User: My target is an EthD family reductase from Sphingomonadaceae, and my binder is an 89-residue minibinder. Where do they meet?

Target: MYLFTFLYPRPQGRAFGYEHHQNVHMPMGLALVKKHLGVQPDFYWVERIGENDPASQEKYAAIVHLCFAKEEDRDRILEMPGVAEAAQLQADYANYTDTPPEIRRSRLVMVNDIAKETARFGAV

Starting binder: GPLIDMDAFEGIDPDSDDVDELQDGIEEIREELEEALEELDEDDEDYEEKYTVITSLIAQADRIANHSNVRALRFAIKQQFAYIRQFLV

The predicted pose of the binder on its target:
């Protein structure tokens, strides 16, 4: 399976807006990806870092992982800046941060549920 | 070698309150992206990825070049820099 990861730097001039990001930005972004690129992740997950620690020195406040079965579907995310309706995402980021995310791409090769001794492998 | 030198953008303040400065910065970035597209080698092992990033960023820059929303302009410049640093440097 193929990951597209967004790493959100901790903002300097405000607190990271965890609830807005999760409840407004993420659904809007996924809807635009499906509408304009014709792809969607099979699943995604979001990490919140230092959410209850106003003195947190962690580099990132949040991390988003989009998980795709196909590498080509994952890589279409690179087209999003060029999508005209993506201006809604550009206007919305200031409601929860002051810095755009960093991006990483990786291959997810194993997920193991140790309690059930179940292993999952990414698409090969 | 790098298609774009980030030093070309050292005069751009992505946190400016001045719409005209932000618009000028977007246009300067767009011009560098267009030059990079002309220089992109079809034999580059990352050709398709670089082509997608460059064309997507040019399309974004063209769309927002005349916008008066300071927050949208700042985000666009910062996103342009993040993508350029990662894929075109």
């Amino acid at each position: 399976m193929y990951l597209f990861t967004f790493l959100y730097p901790r903002p300097q001039g405000r607190a990271f807006g965890y609830e807005h990001h999760q409840n407004v930005h993420m659904p809007m972004g996924l809807a635009l990806v499906k509408k304009h690129l014709g792809v969607q992740p099979d699943f995604y997950w979001v990490e919140r870092i230092g959410e209850n620690d106003p003195a947190s020195q962690e580099k990132y406040a949040a991390i988003v992982h989009l998980c795709f079965a196909k590498e080509e579907d994952r890589d279409r995310i690179l087209e999003m800046p060029g999508v005209a309706e993506a201006a809604q995402l550009q206007a919305d980021y200031a409601n929860y941060t002051d810095t755009p995310p960093e991006i990483r791409r990786s291959r997810l090769v194993m997920v193991n549920d140790i309690a059930k001794e179940t292993a999952r492998f990414g698409a090969v | 070698g790098p298609l774009i030198d980030m030093d070309a953008f050292e005069g751009i303040d992505p946190d400016s309150d001045d719409v005209d400065e932000l618009q000028d910065g977007i246009e300067e970035i767009r011009e560098e992206l267009e030059e990079a597209l002309e220089e992109l080698d079809e034999d580059d092992e990352d050709y398709e990825e670089k082509y997608t990033v460059i064309t997507s960023l040019i399309a974004q820059a063209d769309r927002i070049a005349n916008h008066s929303n300071v927050r949208a302009l700042r985000f666009a410049i910062k996103q342009q820099f993040a993508y350029i640093r990662q894929f075109l440097v």

Expert: The binder's second helix lies along target L78 to A84 and reaches Q90 and R105. Its third helix covers target Y93, A94, D98, P100 and I103, and also meets L78 and P81. All structures and outcomes here are computed predictions, not laboratory measurements. Each mutant is compared with the reference, the best design so far.

User: Binder Q60, in the second helix, rests against target P81 and Q90. Would Q60→L be expected to raise or lower binding?

Expert: Neither; predicted binding is about the same, so the reference stays. Leucine keeps P81 but loses Q90, which now hydrogen-bonds to binder Q79. Gains and losses may cancel.

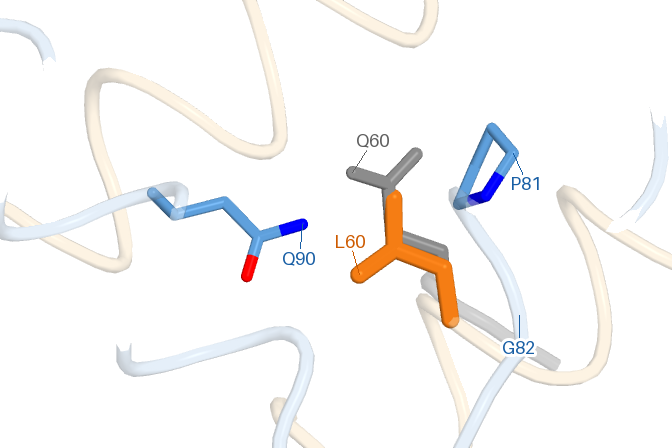
Q60→L, with the old side chain gray, the new one orange, and target P81, G82 and Q90 blue. Each close-up shows one of several predicted models, with close polar atoms joined by dashes; the text goes by what most predictions agree on, which may be fewer bonds.

User: Can I order Q60→E, R63→K, R74→M and F75→Y together without losing binding? Besides Q60's contacts, R63 hydrogen-bonds to the target backbone at P81, G82 and A84. In the third helix, F75 touches target Y93 and P100, while R74 has no steady partner.

Expert: No, predicted binding drops sharply. The mutant cannot be placed reliably on the target, so there are no contacts to interpret, and no single replacement can be blamed.

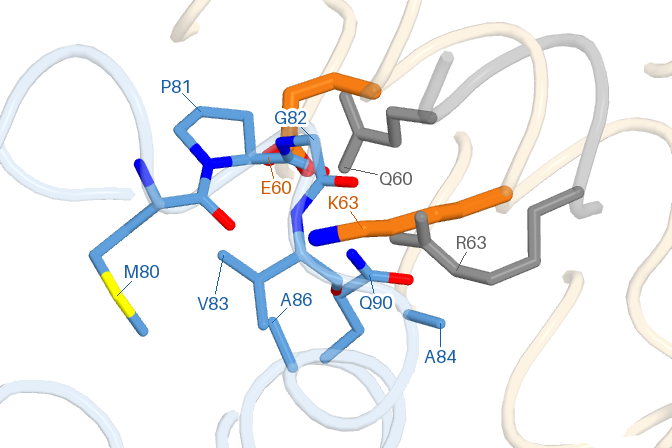
R63→K and Q60→E, overlaid on the reference pose, near target P81, G82, A84 and Q90.

User: Which way does binding move with R71→Y, R74→A, K78→L and Q86→M, all in the third helix? R71 touches target A94, R74 is free, and K78 and Q86 hydrogen-bond to the backbones of target D98 and I103, respectively.

Expert: Downward: predicted binding deteriorates greatly. Y71 and A74 hold no steady contact, L78 of the binder touches target P100, and M86 touches target E102 and I103. Both backbone hydrogen bonds disappear, which may contribute, though the effects are not separated.

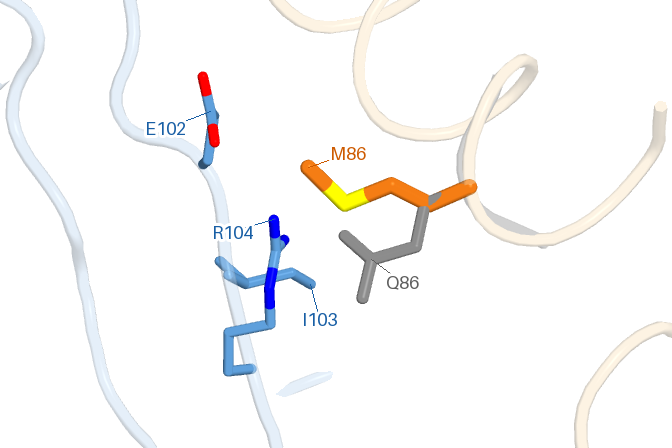
Q86→M beside target E102, I103 and R104.

User: Would Q86→E alone, at that contact with target I103, raise or lower binding?

Expert: Neither; it is expected to leave binding about unchanged. Glutamate trades I103 for a salt bridge with target R104, plausibly an even exchange.

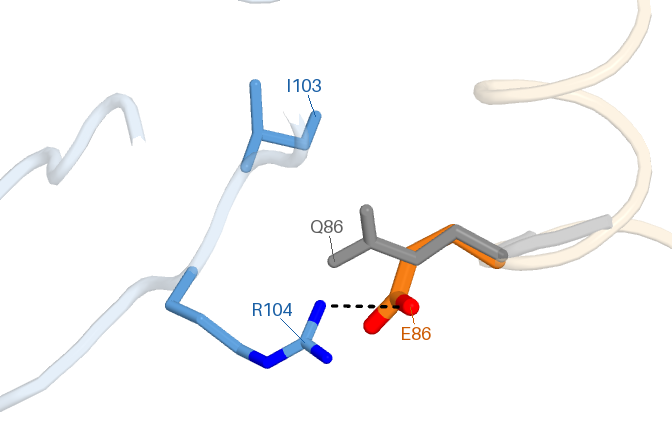
Q86→E beside target I103 and R104.

User: Can I order Q86→I, at the same I103 contact, without losing binding?

Expert: Yes, binding is predicted to hold steady. Isoleucine lies against target I103 without the hydrogen bond, and binder F87 gains contact with target R105. That bond seems dispensable, but the reference keeps Q86.

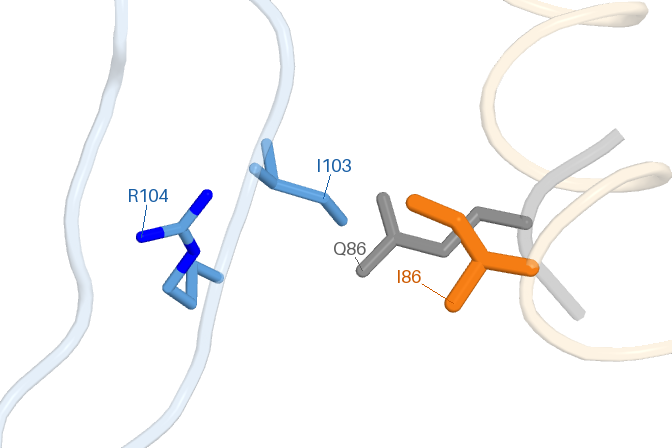
Q86→I beside target I103 and R104.

User: Binder S56, in the second helix, touches target E79 and shares a backbone hydrogen bond with G82. Which way does S56→I move binding?

Expert: Downward, by a large predicted margin. Isoleucine touches target L78, E79 and P81, but the G82 bond goes, and binder T52 and A59 lose their contacts. A bulky, branched side chain probably disturbs a close fit.

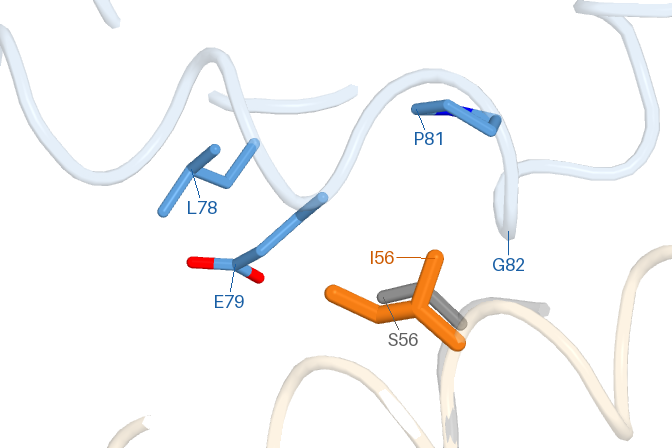
S56→I among target L78, E79, P81 and G82.

User: Would T52→H, S56→W, A59→S and Q60→E together raise or lower binding? These second-helix residues currently meet target L78, E79, G82 and P81, respectively.

Expert: Lower it greatly, the prediction says, and no dependable arrangement of the complex emerges. Crowding by tryptophan would fit the isoleucine result, but the other replacements could also be responsible.

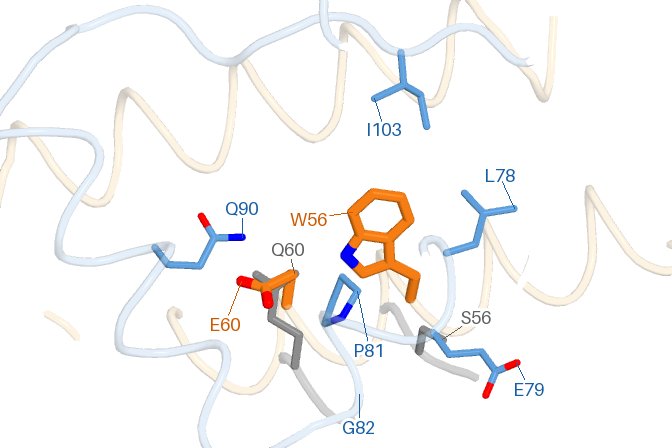
S56→W and Q60→E with target L78, E79, P81, G82, Q90 and I103.

User: Can I order S56→E, beside target E79 and G82, without losing binding?

Expert: No, binding is expected to drop. E56 hydrogen-bonds to the G82 backbone but brings negative charge close to E79. Binder T52 and A59 again lose their contacts, suggesting that size matters as well as repulsion.

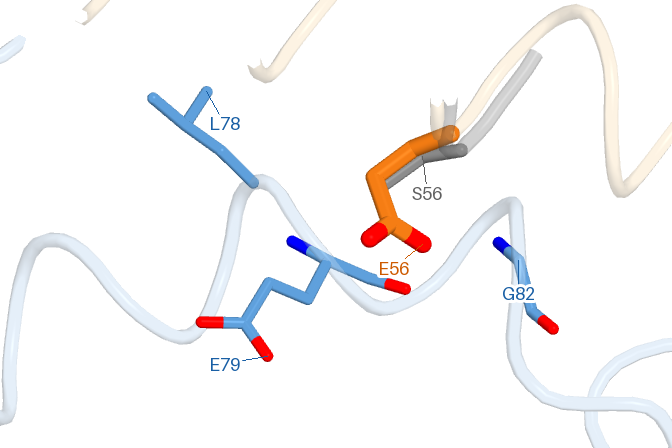
S56→E beside target L78, E79 and G82.

User: What is the direction for R63→K, F75→M, A82→R and Y83→F? R63 bonds to the target backbone around G82, and F75 touches target Y93 and P100. Further along the third helix, A82 has no steady partner and Y83 meets target P81 and I103.

Expert: Upward: predicted binding improves, and all four replacements enter the new reference. M75 reaches target Q90, Y93, A94, D98 and T99. R82 hydrogen-bonds to the target's P100 backbone and touches P101 and E102. K63 keeps the G82 bond, and F83 keeps tyrosine's partners. Methionine's flexibility and arginine's reach may both help, but neither is tested alone here.

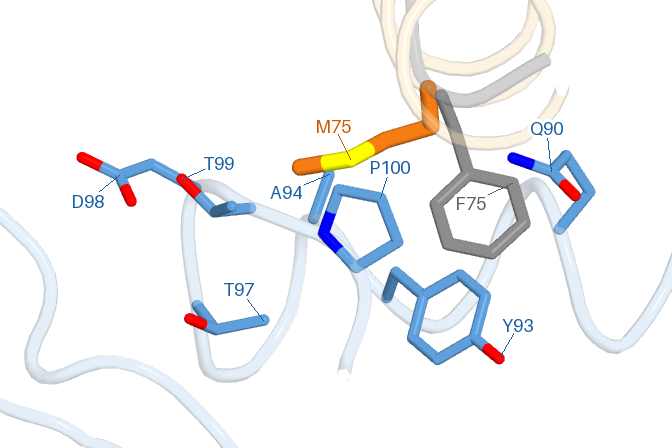
F75→M among target Q90, Y93, A94 and T97 to P100.

User: Binder D20, in the first helix, has no steady target contact. Would D20→E raise or lower binding?

Expert: Neither; predicted binding is about unchanged, and D20 stays. Glutamate keeps the charge and likewise finds no partner, which may explain it, although binder T52 loses contact with target L78.

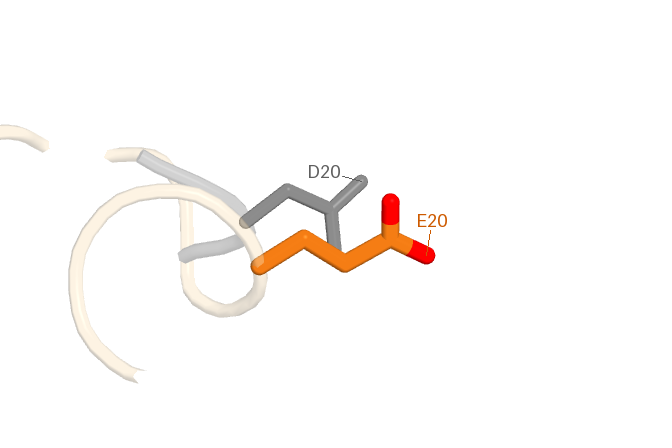
D20→E, with no target residue close enough to draw.

User: In this reference, binder Q60 touches only target P81. Can I order Q60→L without losing binding?

Expert: Yes, predicted binding improves greatly, and this mutant becomes the reference. Leucine contacts target P81 and Q90, binder K63 adds contacts with target G82 and A86, and binder I64 meets target A87. A nonpolar side chain may seat this helix more snugly. The same replacement is neutral in the starting design, so its value appears to depend on the surrounding residues.

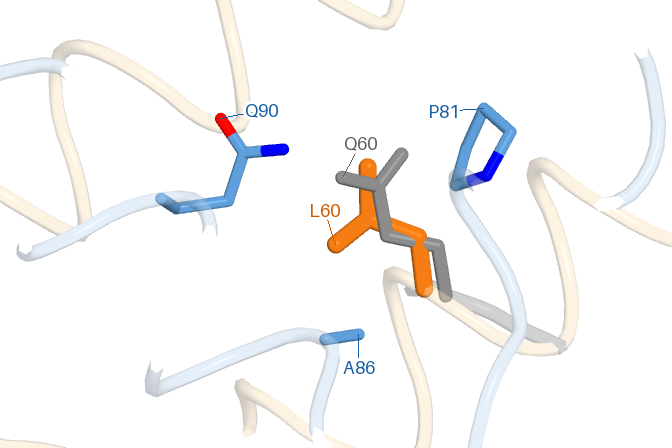
Q60→L beside target P81, A86 and Q90.

User: Which way do E49→Q, T52→I, L60→Q and M75→I move binding? In the second helix, E49 forms a salt bridge with target R105, T52 touches target L78, and L60 meets P81 and Q90. M75 spans target Q90, Y93, A94 and T97 to P100.

Expert: Downward: predicted binding deteriorates. Q49 makes only a hydrogen bond to R105, I52 adds E79, Q60 hydrogen-bonds to Q90, and I75 loses Q90 and T97. Binder K63 also lets go of target G82. Undoing the leucine plausibly contributes, but its share is unknown.

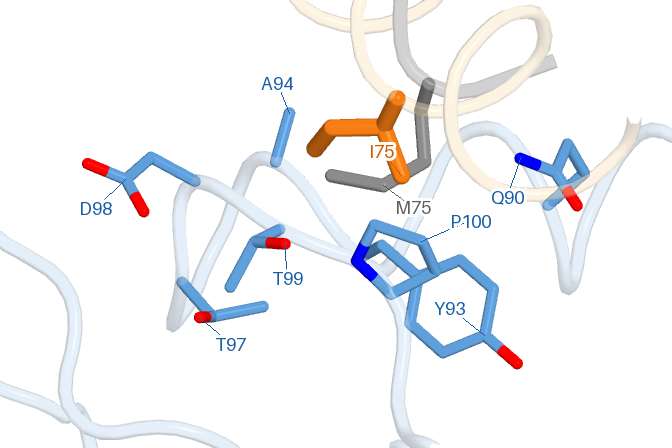
M75→I among target Q90, Y93, A94 and T97 to P100.

User: Binder I64, in the second helix, sits against target A87 and Q90. Would I64→M raise or lower binding?

Expert: Lower it, by a large predicted amount. The binder sits differently, with M64 touching target A94 instead. Isoleucine's compact, branched shape may help set the helix's position.

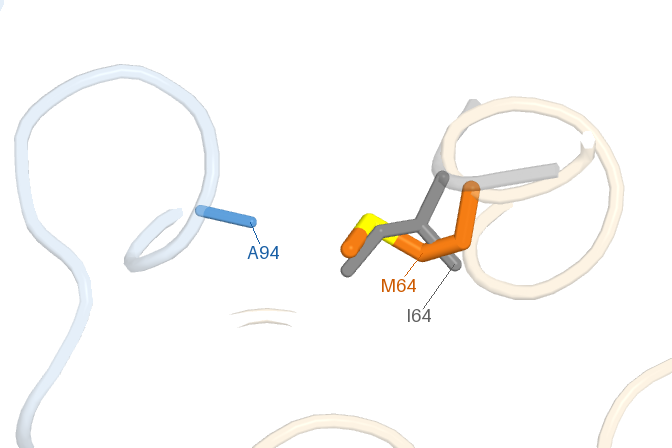
I64→M near target A94, with the reference binder overlaid on the mutant's pose.

User: Can I order M75→L without losing binding? That methionine lies between the target helix carrying Q90 and the T97 to P100 loop.

Expert: No, binding is predicted to drop. Leucine keeps most partners but, like isoleucine, misses target Q90 and T97. The longer, unbranched methionine probably spans this space better.

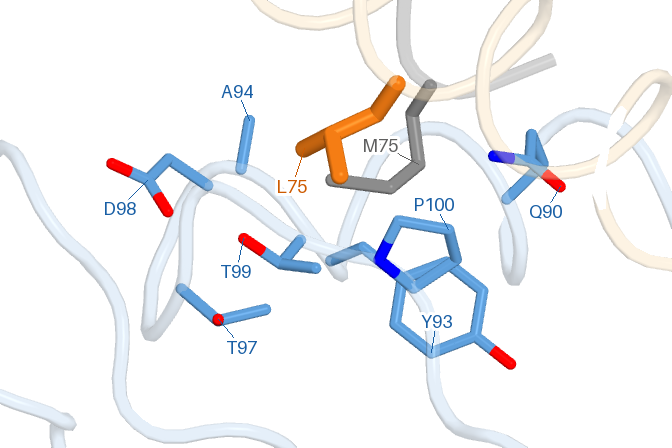
M75→L among target Q90, Y93, A94 and T97 to P100.

User: Binder D20 still has no steady partner. What direction does D20→E take on the current reference?

Expert: Downward: predicted binding deteriorates greatly. E20 makes no steady contact either. Elsewhere, target Q90 switches from binder L60 to Q79, and binder S56 loses a hydrogen bond to target L78. The contacts do not explain how this remote, previously neutral replacement does so much.

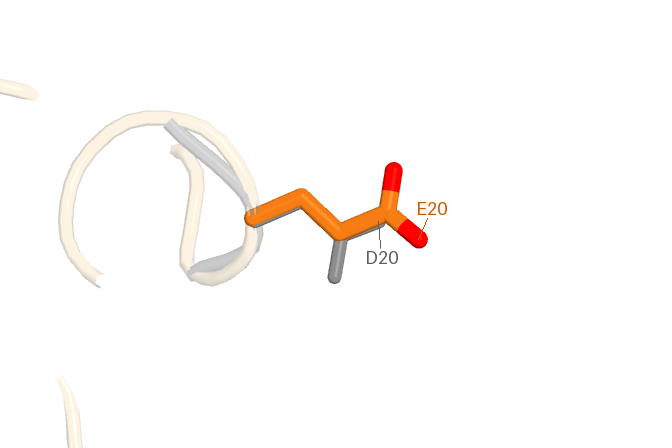
D20→E, with the reference binder overlaid on the mutant's pose and no target residue close enough to draw.

User: Binder K63 hydrogen-bonds to the target's G82 backbone and touches V83, A84 and A86. Would K63→A raise or lower binding?

Expert: Lower it, according to the prediction. Alanine only grazes target A86 and A87, and binder S56 and M75 lose contacts too. It probably lacks the length and hydrogen-bond donor that this loop favors.

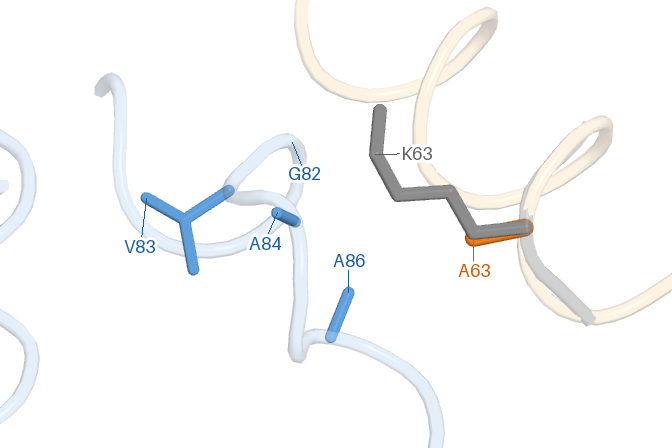
K63→A beside target G82, V83, A84 and A86.

User: Which design is best overall?

Expert: The one carrying Q60→L, R63→K, F75→M, A82→R and Y83→F. It is predicted to bind far better than the start, with a confidently modelled interface.

Final binder: GPLIDMDAFEGIDPDSDDVDELQDGIEEIREELEEALEELDEDDEDYEEKYTVITSLIALADKIANHSNVRALRMAIKQQFRFIRQFLV

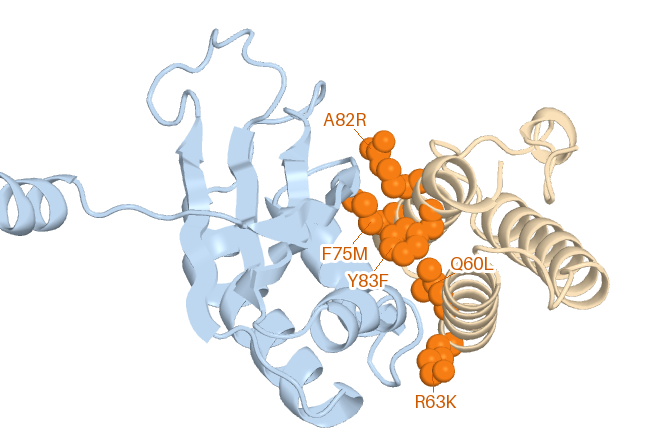
The final complex, with the target pale blue, the binder pale orange, and side chains that differ from the start as orange spheres.

User: What does this target want from a binder?

Expert: The predictions favor two closely seated helices that combine nonpolar contact with hydrogen bonds to the target's backbone. On the binder's second helix, they favor small S56 beside target L78 and E79, nonpolar L60 against P81 and Q90, a long donor such as K63 at the G82 loop, and branched I64 against A87 and Q90. Binder E49 pairs with target R105, though it is never tested alone.

On the third helix, they favor flexible M75 between the target's Y93 helix and D98 loop. Binder K78 and R82 bond to the target backbone, and aromatic F83 and F87 cover target I103, although their individual contributions are unknown. Position 86 tolerates glutamine, glutamate or isoleucine in the starting design.

The predictions argue against bulk or negative charge at binder position 56, alanine at 63, methionine at 64 and branched replacements for M75. They also favor rechecking a neutral replacement whenever the reference changes, as Q60→L and D20→E both show.